Side-chain chemistry at the interface between a minibinder and RlfB

A binder for this site on RlfB, a protein from the PVC group of bacteria, faces a surface of mixed chemistry. Aromatic and aliphatic side chains lie beside charged loops, and covering the nonpolar groups risks stripping water from the polar ones.

The target sequence, which may be one domain of the protein, is: MDDTPDWLPPLILFTDYRGQWNDYIDAVYDAYCKDFMRCRPQFRGETVHSRYHPAHGNKGATFWHLVSEGKVEEERIPDLRRCERIRWPRPIIENSELTDVKVWEGYRPWRGQLQTRVNFSLFNFSYLVVIAKNSRGYDLLTAYWIEQEHRRRKLKREYEDFWRQKKEGSAS

The starting design is a minibinder of 79 residues: NEEKIEKRMKKIAKRAGENIEKGDVSDEEEDIYAKLFAAYSRYKRTKDPKILRRALKKALDILSDKEVRKIIKKIIKEL

Nothing here is measured in the laboratory, and both the structures and the effects of mutations are computed. The binder's helix 2 lies across target Phe14, Trp21 and the loop running through Leu80. Helix 1 meets target Thr15 and Arg18, while helix 3 reaches target Glu75. Each round mutates the running best, initially the starting design, and its mutations are carried forward only where stated.

Round 1 changes Gly17 to Val in helix 1 and Arg42 to Gln in helix 2. The glycine grazes target Arg18 and Gly19, and the arginine hydrogen-bonds to the backbone of target Glu74 and Arg76. The variant is a far poorer predicted binder. It has no reliably modelled placement, and the two mutations cannot be judged separately.

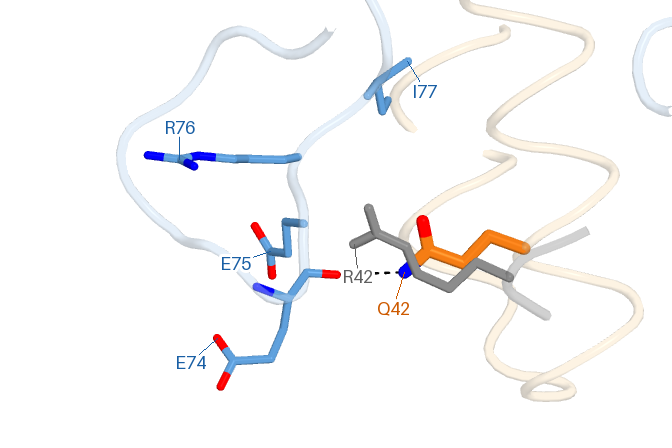
Binder Arg42 to Gln, with the old side chain in gray, the new one in orange and target Glu74 through Ile77 in blue. Throughout, dashed lines are the polar contacts of just the one model drawn; a bond that most other predictions lack is treated as absent in the text.

Round 2 takes Ala39 to Gly in helix 2, removing a methyl group that brushes target Ile77. Predicted binding is far poorer, and no dependable complex emerges. So slight a contact hardly explains this, but glycine's flexibility may destabilize the helix.

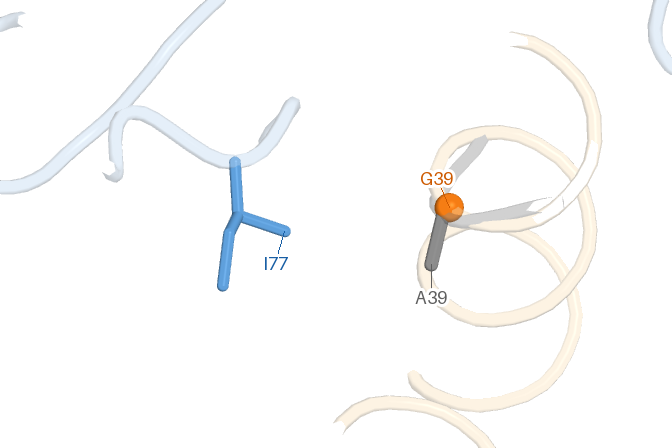
Binder Ala39 to Gly beside target Ile77.

Round 3 pairs Glu18 to Asp in helix 1 with Ala34 to Met in helix 2. The glutamate has no lasting target contact, whereas the alanine rests against target Phe14, Trp21 and Leu80. This gives a better predicted binder, and both mutations enter the running best. The aspartate also lacks a partner, but the methionine keeps the alanine's contacts and adds target Tyr24, Pro78, Asp79 and Cys83. Fuller occupation of this largely nonpolar pocket may help, although neither mutation is tested alone.

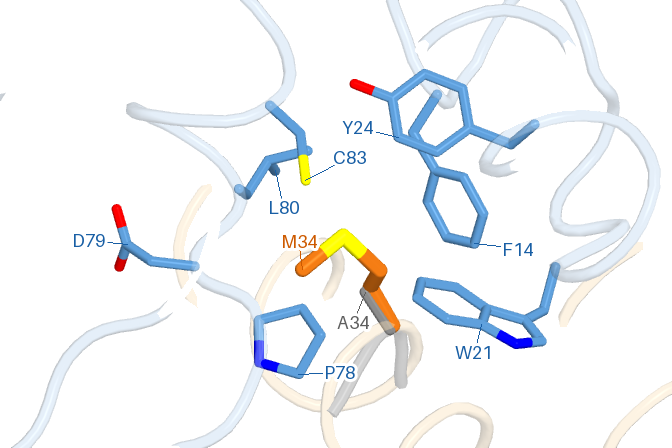
Binder Ala34 to Met among target Phe14, Trp21, Tyr24, Pro78, Leu80 and Cys83.

In round 4, the mutations are Arg45 to Thr in helix 2 and Arg54 to His in helix 3. The first arginine leans on target His56, and the second forms a salt bridge with target Glu75. The result is a much poorer predicted binder. Neither replacement stays in touch with the target, suggesting that the reach or charge of at least one arginine matters.

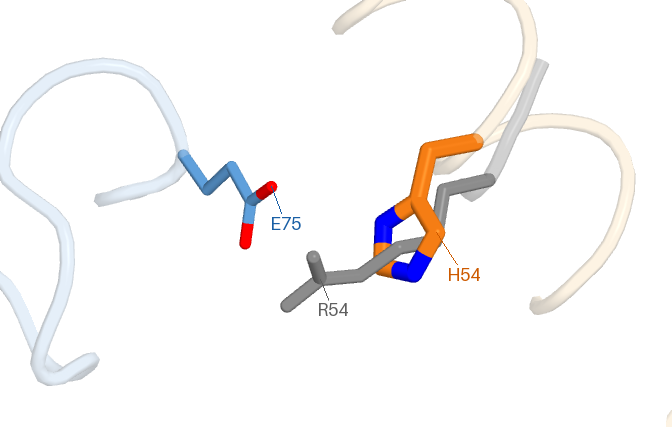
Binder Arg54 to His with target Glu75.

Round 5 changes Ile20 to Met in helix 1, where the isoleucine contacts target Thr15. A better predicted binder results and becomes the running best. The methionine touches target Phe14, Arg18 and Gly19 as well as Thr15, probably because its unbranched chain can stretch along the surface. Binder Asp18 also gains a salt bridge to target Arg18, and binder Glu30 settles against target Thr15.

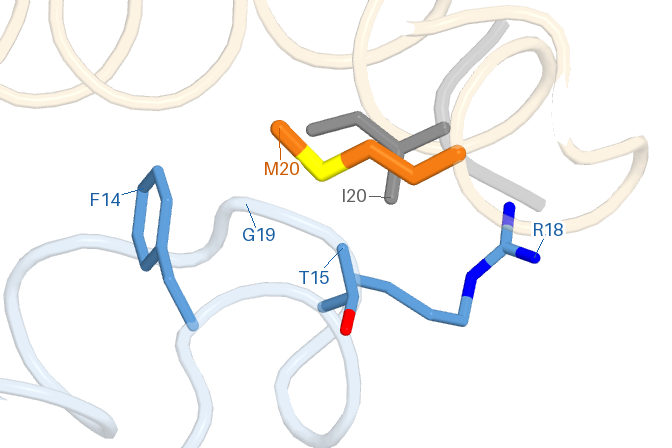
Binder Ile20 to Met with target Phe14, Thr15, Arg18 and Gly19.

Round 6 combines Gly17 to Gln with Ser41 to Glu in helix 2. The old residues only skim target Arg18 and Trp21, respectively. Together the mutations make a far poorer predicted binder. The glutamine lies against target Arg18 and hydrogen-bonds to target Gln20, and the glutamate bonds to target Asn22. However, binder Asp18 loses its salt bridge and binder Arg45 leaves target His56, so the added bulk may displace neighbouring contacts.

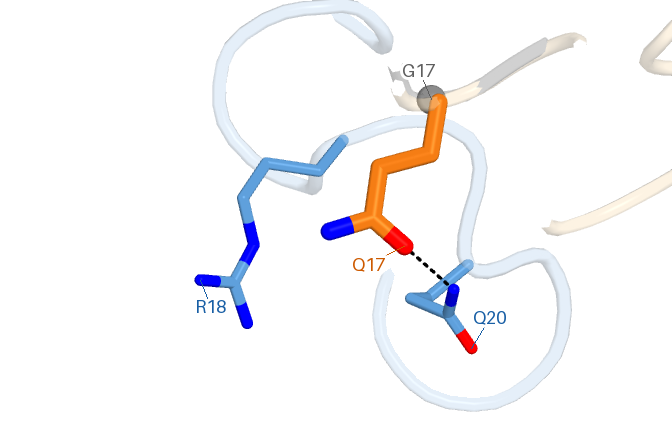
Binder Gly17 to Gln near target Arg18 and Gln20.

Round 7 takes Phe37 to Leu in helix 2, replacing a ring that sits against target Phe14 and Trp21. The design is a much poorer predicted binder. Leucine touches target Gly19 and Trp21 but misses Phe14, and binder Met20, Met34 and Ala38 lose target Gly19, Cys83 and Ile77, respectively. The broad ring seems to support the packing around it.

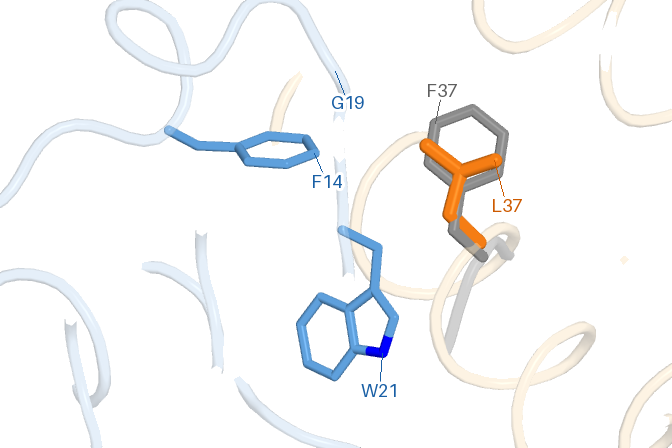
Binder Phe37 to Leu with target Phe14, Gly19 and Trp21.

Round 8 makes the single mutation Gly17 to Glu, at a position in faint contact with target Arg18. The outcome is a far poorer predicted binder, with no trustworthy placement on the target. Although glutamate could in principle pair with that arginine, nonpolar, polar and acidic replacements have now all accompanied large losses. There is probably little room for a side chain here.

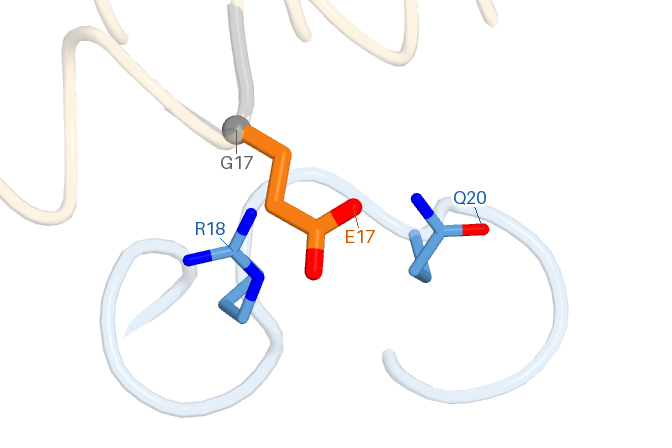
Binder Gly17 to Glu, superimposed on the earlier design's pose, with target Arg18 and Gln20.

Round 9 introduces Met34 to Tyr and Arg42 to Trp. The methionine occupies the pocket lined by target Phe14, Trp21 and Leu80, while the arginine bonds to the backbone of target Glu74 and Arg76. The pair yields a much poorer predicted binder whose position on the target is uncertain. Either rigid ring could be too bulky for its site.

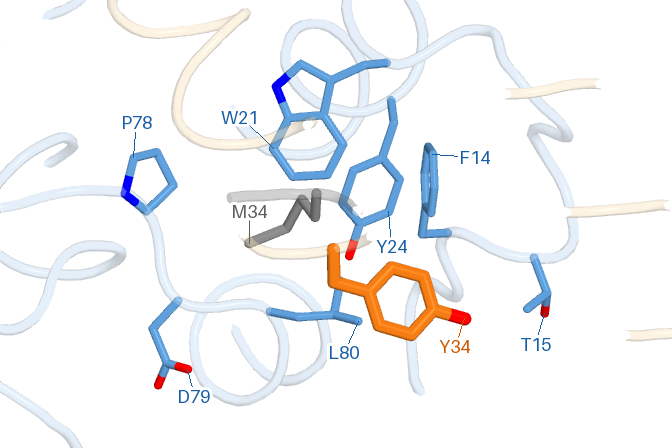
Binder Met34 to Tyr among target Phe14, Trp21, Tyr24, Pro78 and Leu80.

Round 10 joins Met20 to Leu with Asp31 to Phe in helix 2. The methionine spans target Phe14, Thr15, Arg18 and Gly19. The aspartate touches target Leu80 and bonds to its backbone, close to the like charge of target Asp79. Predicted binding is far poorer. Leucine makes only glancing contacts, while phenylalanine lies on target Asp79 and Leu80 without the hydrogen bond. Lost reach, lost bonding or both may outweigh any relief of repulsion.

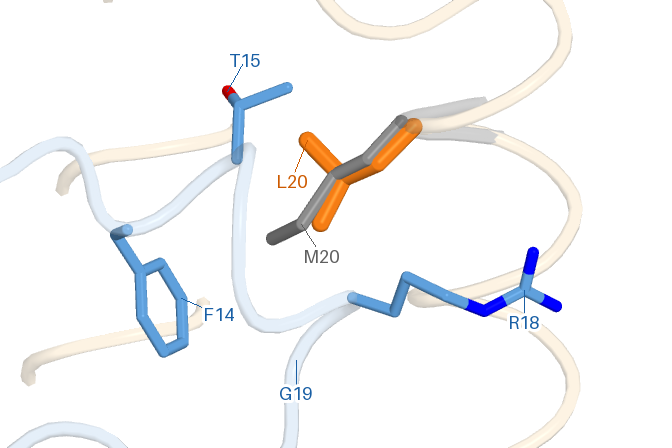
Binder Met20 to Leu with target Phe14, Thr15, Arg18 and Gly19.

Round 11 changes Lys50 to Leu in helix 3, where the lysine forms a salt bridge with target Glu75. This is a poorer predicted binder. Leucine finds no steady partner, and binder Arg54 takes over from binder Ile51 in packing against that glutamate. The missing charge pair is the likely cost.

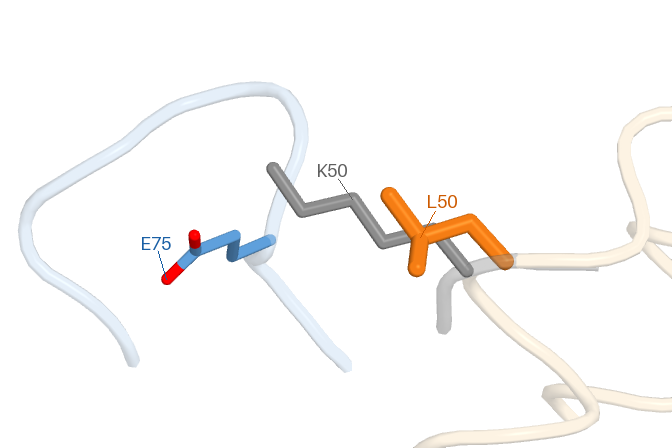
Binder Lys50 to Leu with target Glu75.

Round 12 takes Glu30 to Leu in helix 2. The glutamate contacts target Phe14, Thr15 and Leu80 and bonds to the Thr15 backbone, while lying near target Glu84. The variant is a better predicted binder and becomes the running best. Leucine retains only the packing against target Thr15. The gain may therefore come from removing a negative charge that is repelled by target Glu84 and costly to shield from water.

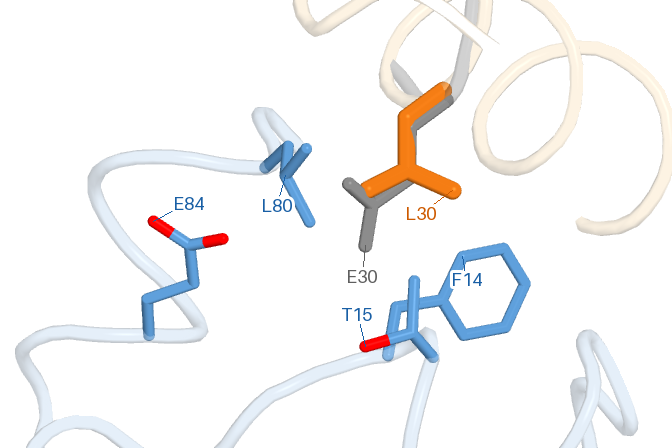
Binder Glu30 to Leu with target Phe14, Thr15, Leu80 and Glu84.

Round 13 changes Arg42 to Met, replacing the group that bonds to the backbone of target Glu74 and Arg76. Predicted binding is essentially unchanged, and the running best keeps arginine. Methionine merely brushes target Arg76 and Ile77, and binder Lys35 loses its bond to the backbone of target Pro78. These hydrogen bonds apparently contribute little overall, so their loss alone is unlikely to explain rounds 1 and 9.

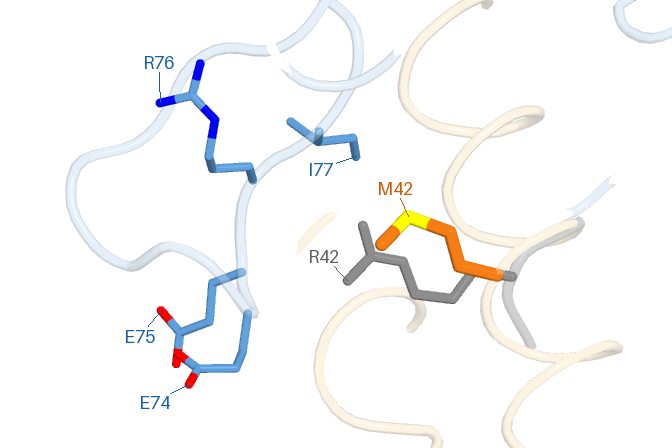
Binder Arg42 to Met beside target Glu74 through Ile77.

Round 14 couples Phe37 to Trp with Arg42 to Asn. The phenylalanine contacts target Phe14 and Trp21, and the arginine again bonds to the target backbone. A poorer predicted binder results. Tryptophan keeps only target Trp21, and asparagine has no persistent contact. As in round 7, losing target Phe14 may be responsible, although the asparagine could contribute.

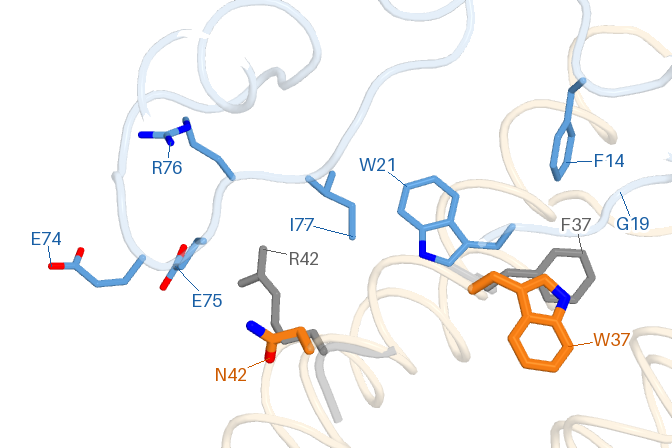
Binder Phe37 to Trp and Arg42 to Asn with target Phe14, Gly19, Trp21 and Glu74 through Ile77.

Round 15 takes Met34 to Ser, where methionine contacts target Phe14, Trp21, Pro78, Asp79, Leu80 and Cys83. The variant is a comparable predicted binder, and methionine stays. Serine touches only target Trp21 and Leu80, and binder Asp31 loses its hold on that leucine. New hydrogen bonds, from the backbone of binder Asp27 to target Arg81 and from binder Arg45 to target His56, may compensate. Filling the pocket thus appears less necessary than round 3 might suggest.

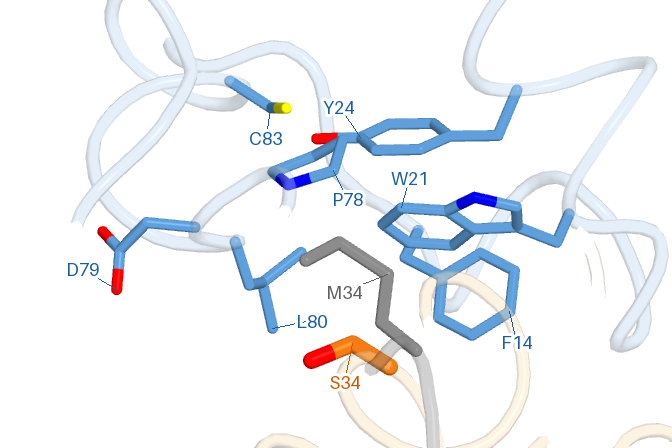
Binder Met34 to Ser among target Phe14, Trp21, Tyr24, Pro78, Leu80 and Cys83.

Round 16 changes Asp27 to Leu in helix 2, where the aspartate grazes target Leu80. Predicted binding stays about level, and the mutation is not kept. Leucine makes the same marginal contact, suggesting that this side chain is too peripheral to matter much.

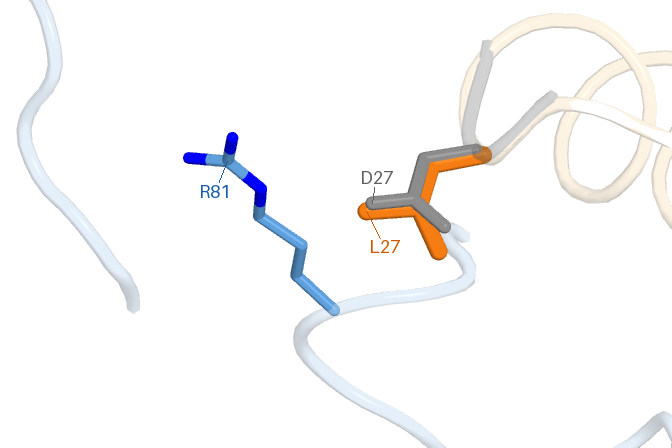
Binder Asp27 to Leu with target Arg81.

Round 17 changes Ala38 to Val in helix 2, where the alanine nestles against target Trp21, Ile77 and Pro78. This produces a far poorer predicted binder. Valine keeps target Trp21 and Pro78 but loses Ile77. Binder Met20 also leaves target Phe14, and binder Asp31 loses its bond to the target Leu80 backbone. The branched side chain probably overfills a tight space and shifts the binder.

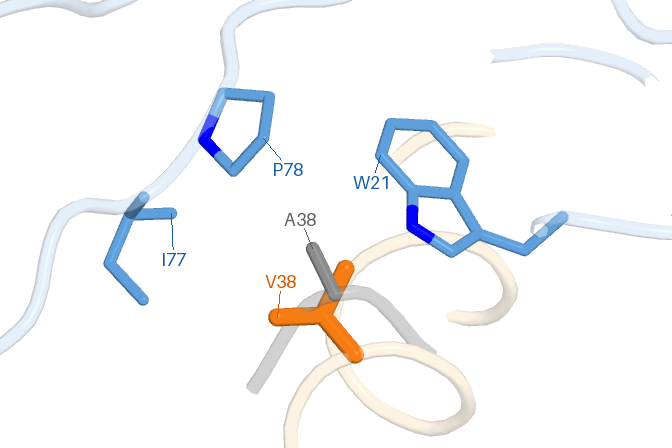
Binder Ala38 to Val with target Trp21, Ile77 and Pro78.

The best design overall comes from round 12 and carries Glu18 to Asp, Ile20 to Met, Glu30 to Leu and Ala34 to Met. It is a far better predicted binder than the starting design, and its interface is modelled with confidence.

Its sequence is: NEEKIEKRMKKIAKRAGDNMEKGDVSDEELDIYMKLFAAYSRYKRTKDPKILRRALKKALDILSDKEVRKIIKKIIKEL

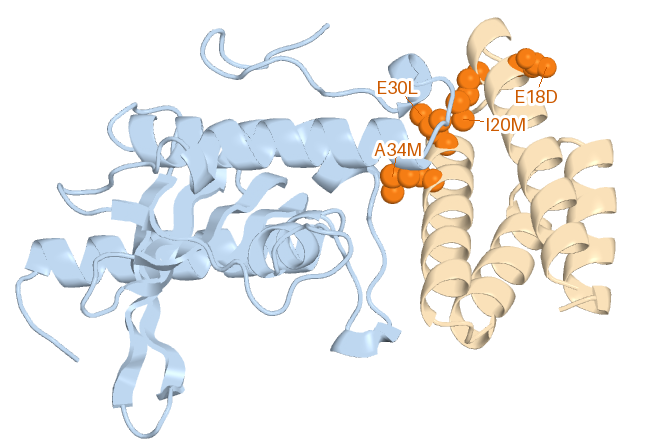
The whole final complex, with the target in pale blue, the binder in pale orange and side chains that differ from the start as orange spheres.

The predictions favor a closely fitted nonpolar face over target Phe14, Thr15, Trp21 and Pro78. On the binder, this means a long, flexible methionine at position 20, phenylalanine at 37, a small alanine at 38 and leucine in place of glutamate at 30. Methionine suits the pocket at 34, although serine does about as well. Glycine at 17 and alanine at 39 are favored despite their slight contacts, probably for close approach and helix stability.

Around this core, the favored design meets charge with opposite charge. Binder Lys50 and Arg54 pair with target Glu75, binder Lys35 with target Glu69 and Asp79, and binder Asp18 and Glu21 with target Arg18, though only Lys50 is tested alone. Binder position 27 tolerates leucine and position 42 methionine. The predictions argue against adding bulk at binder positions 17 or 38, replacing the phenyl ring at 37, placing glycine at 39, or removing positive charge opposite target Glu75.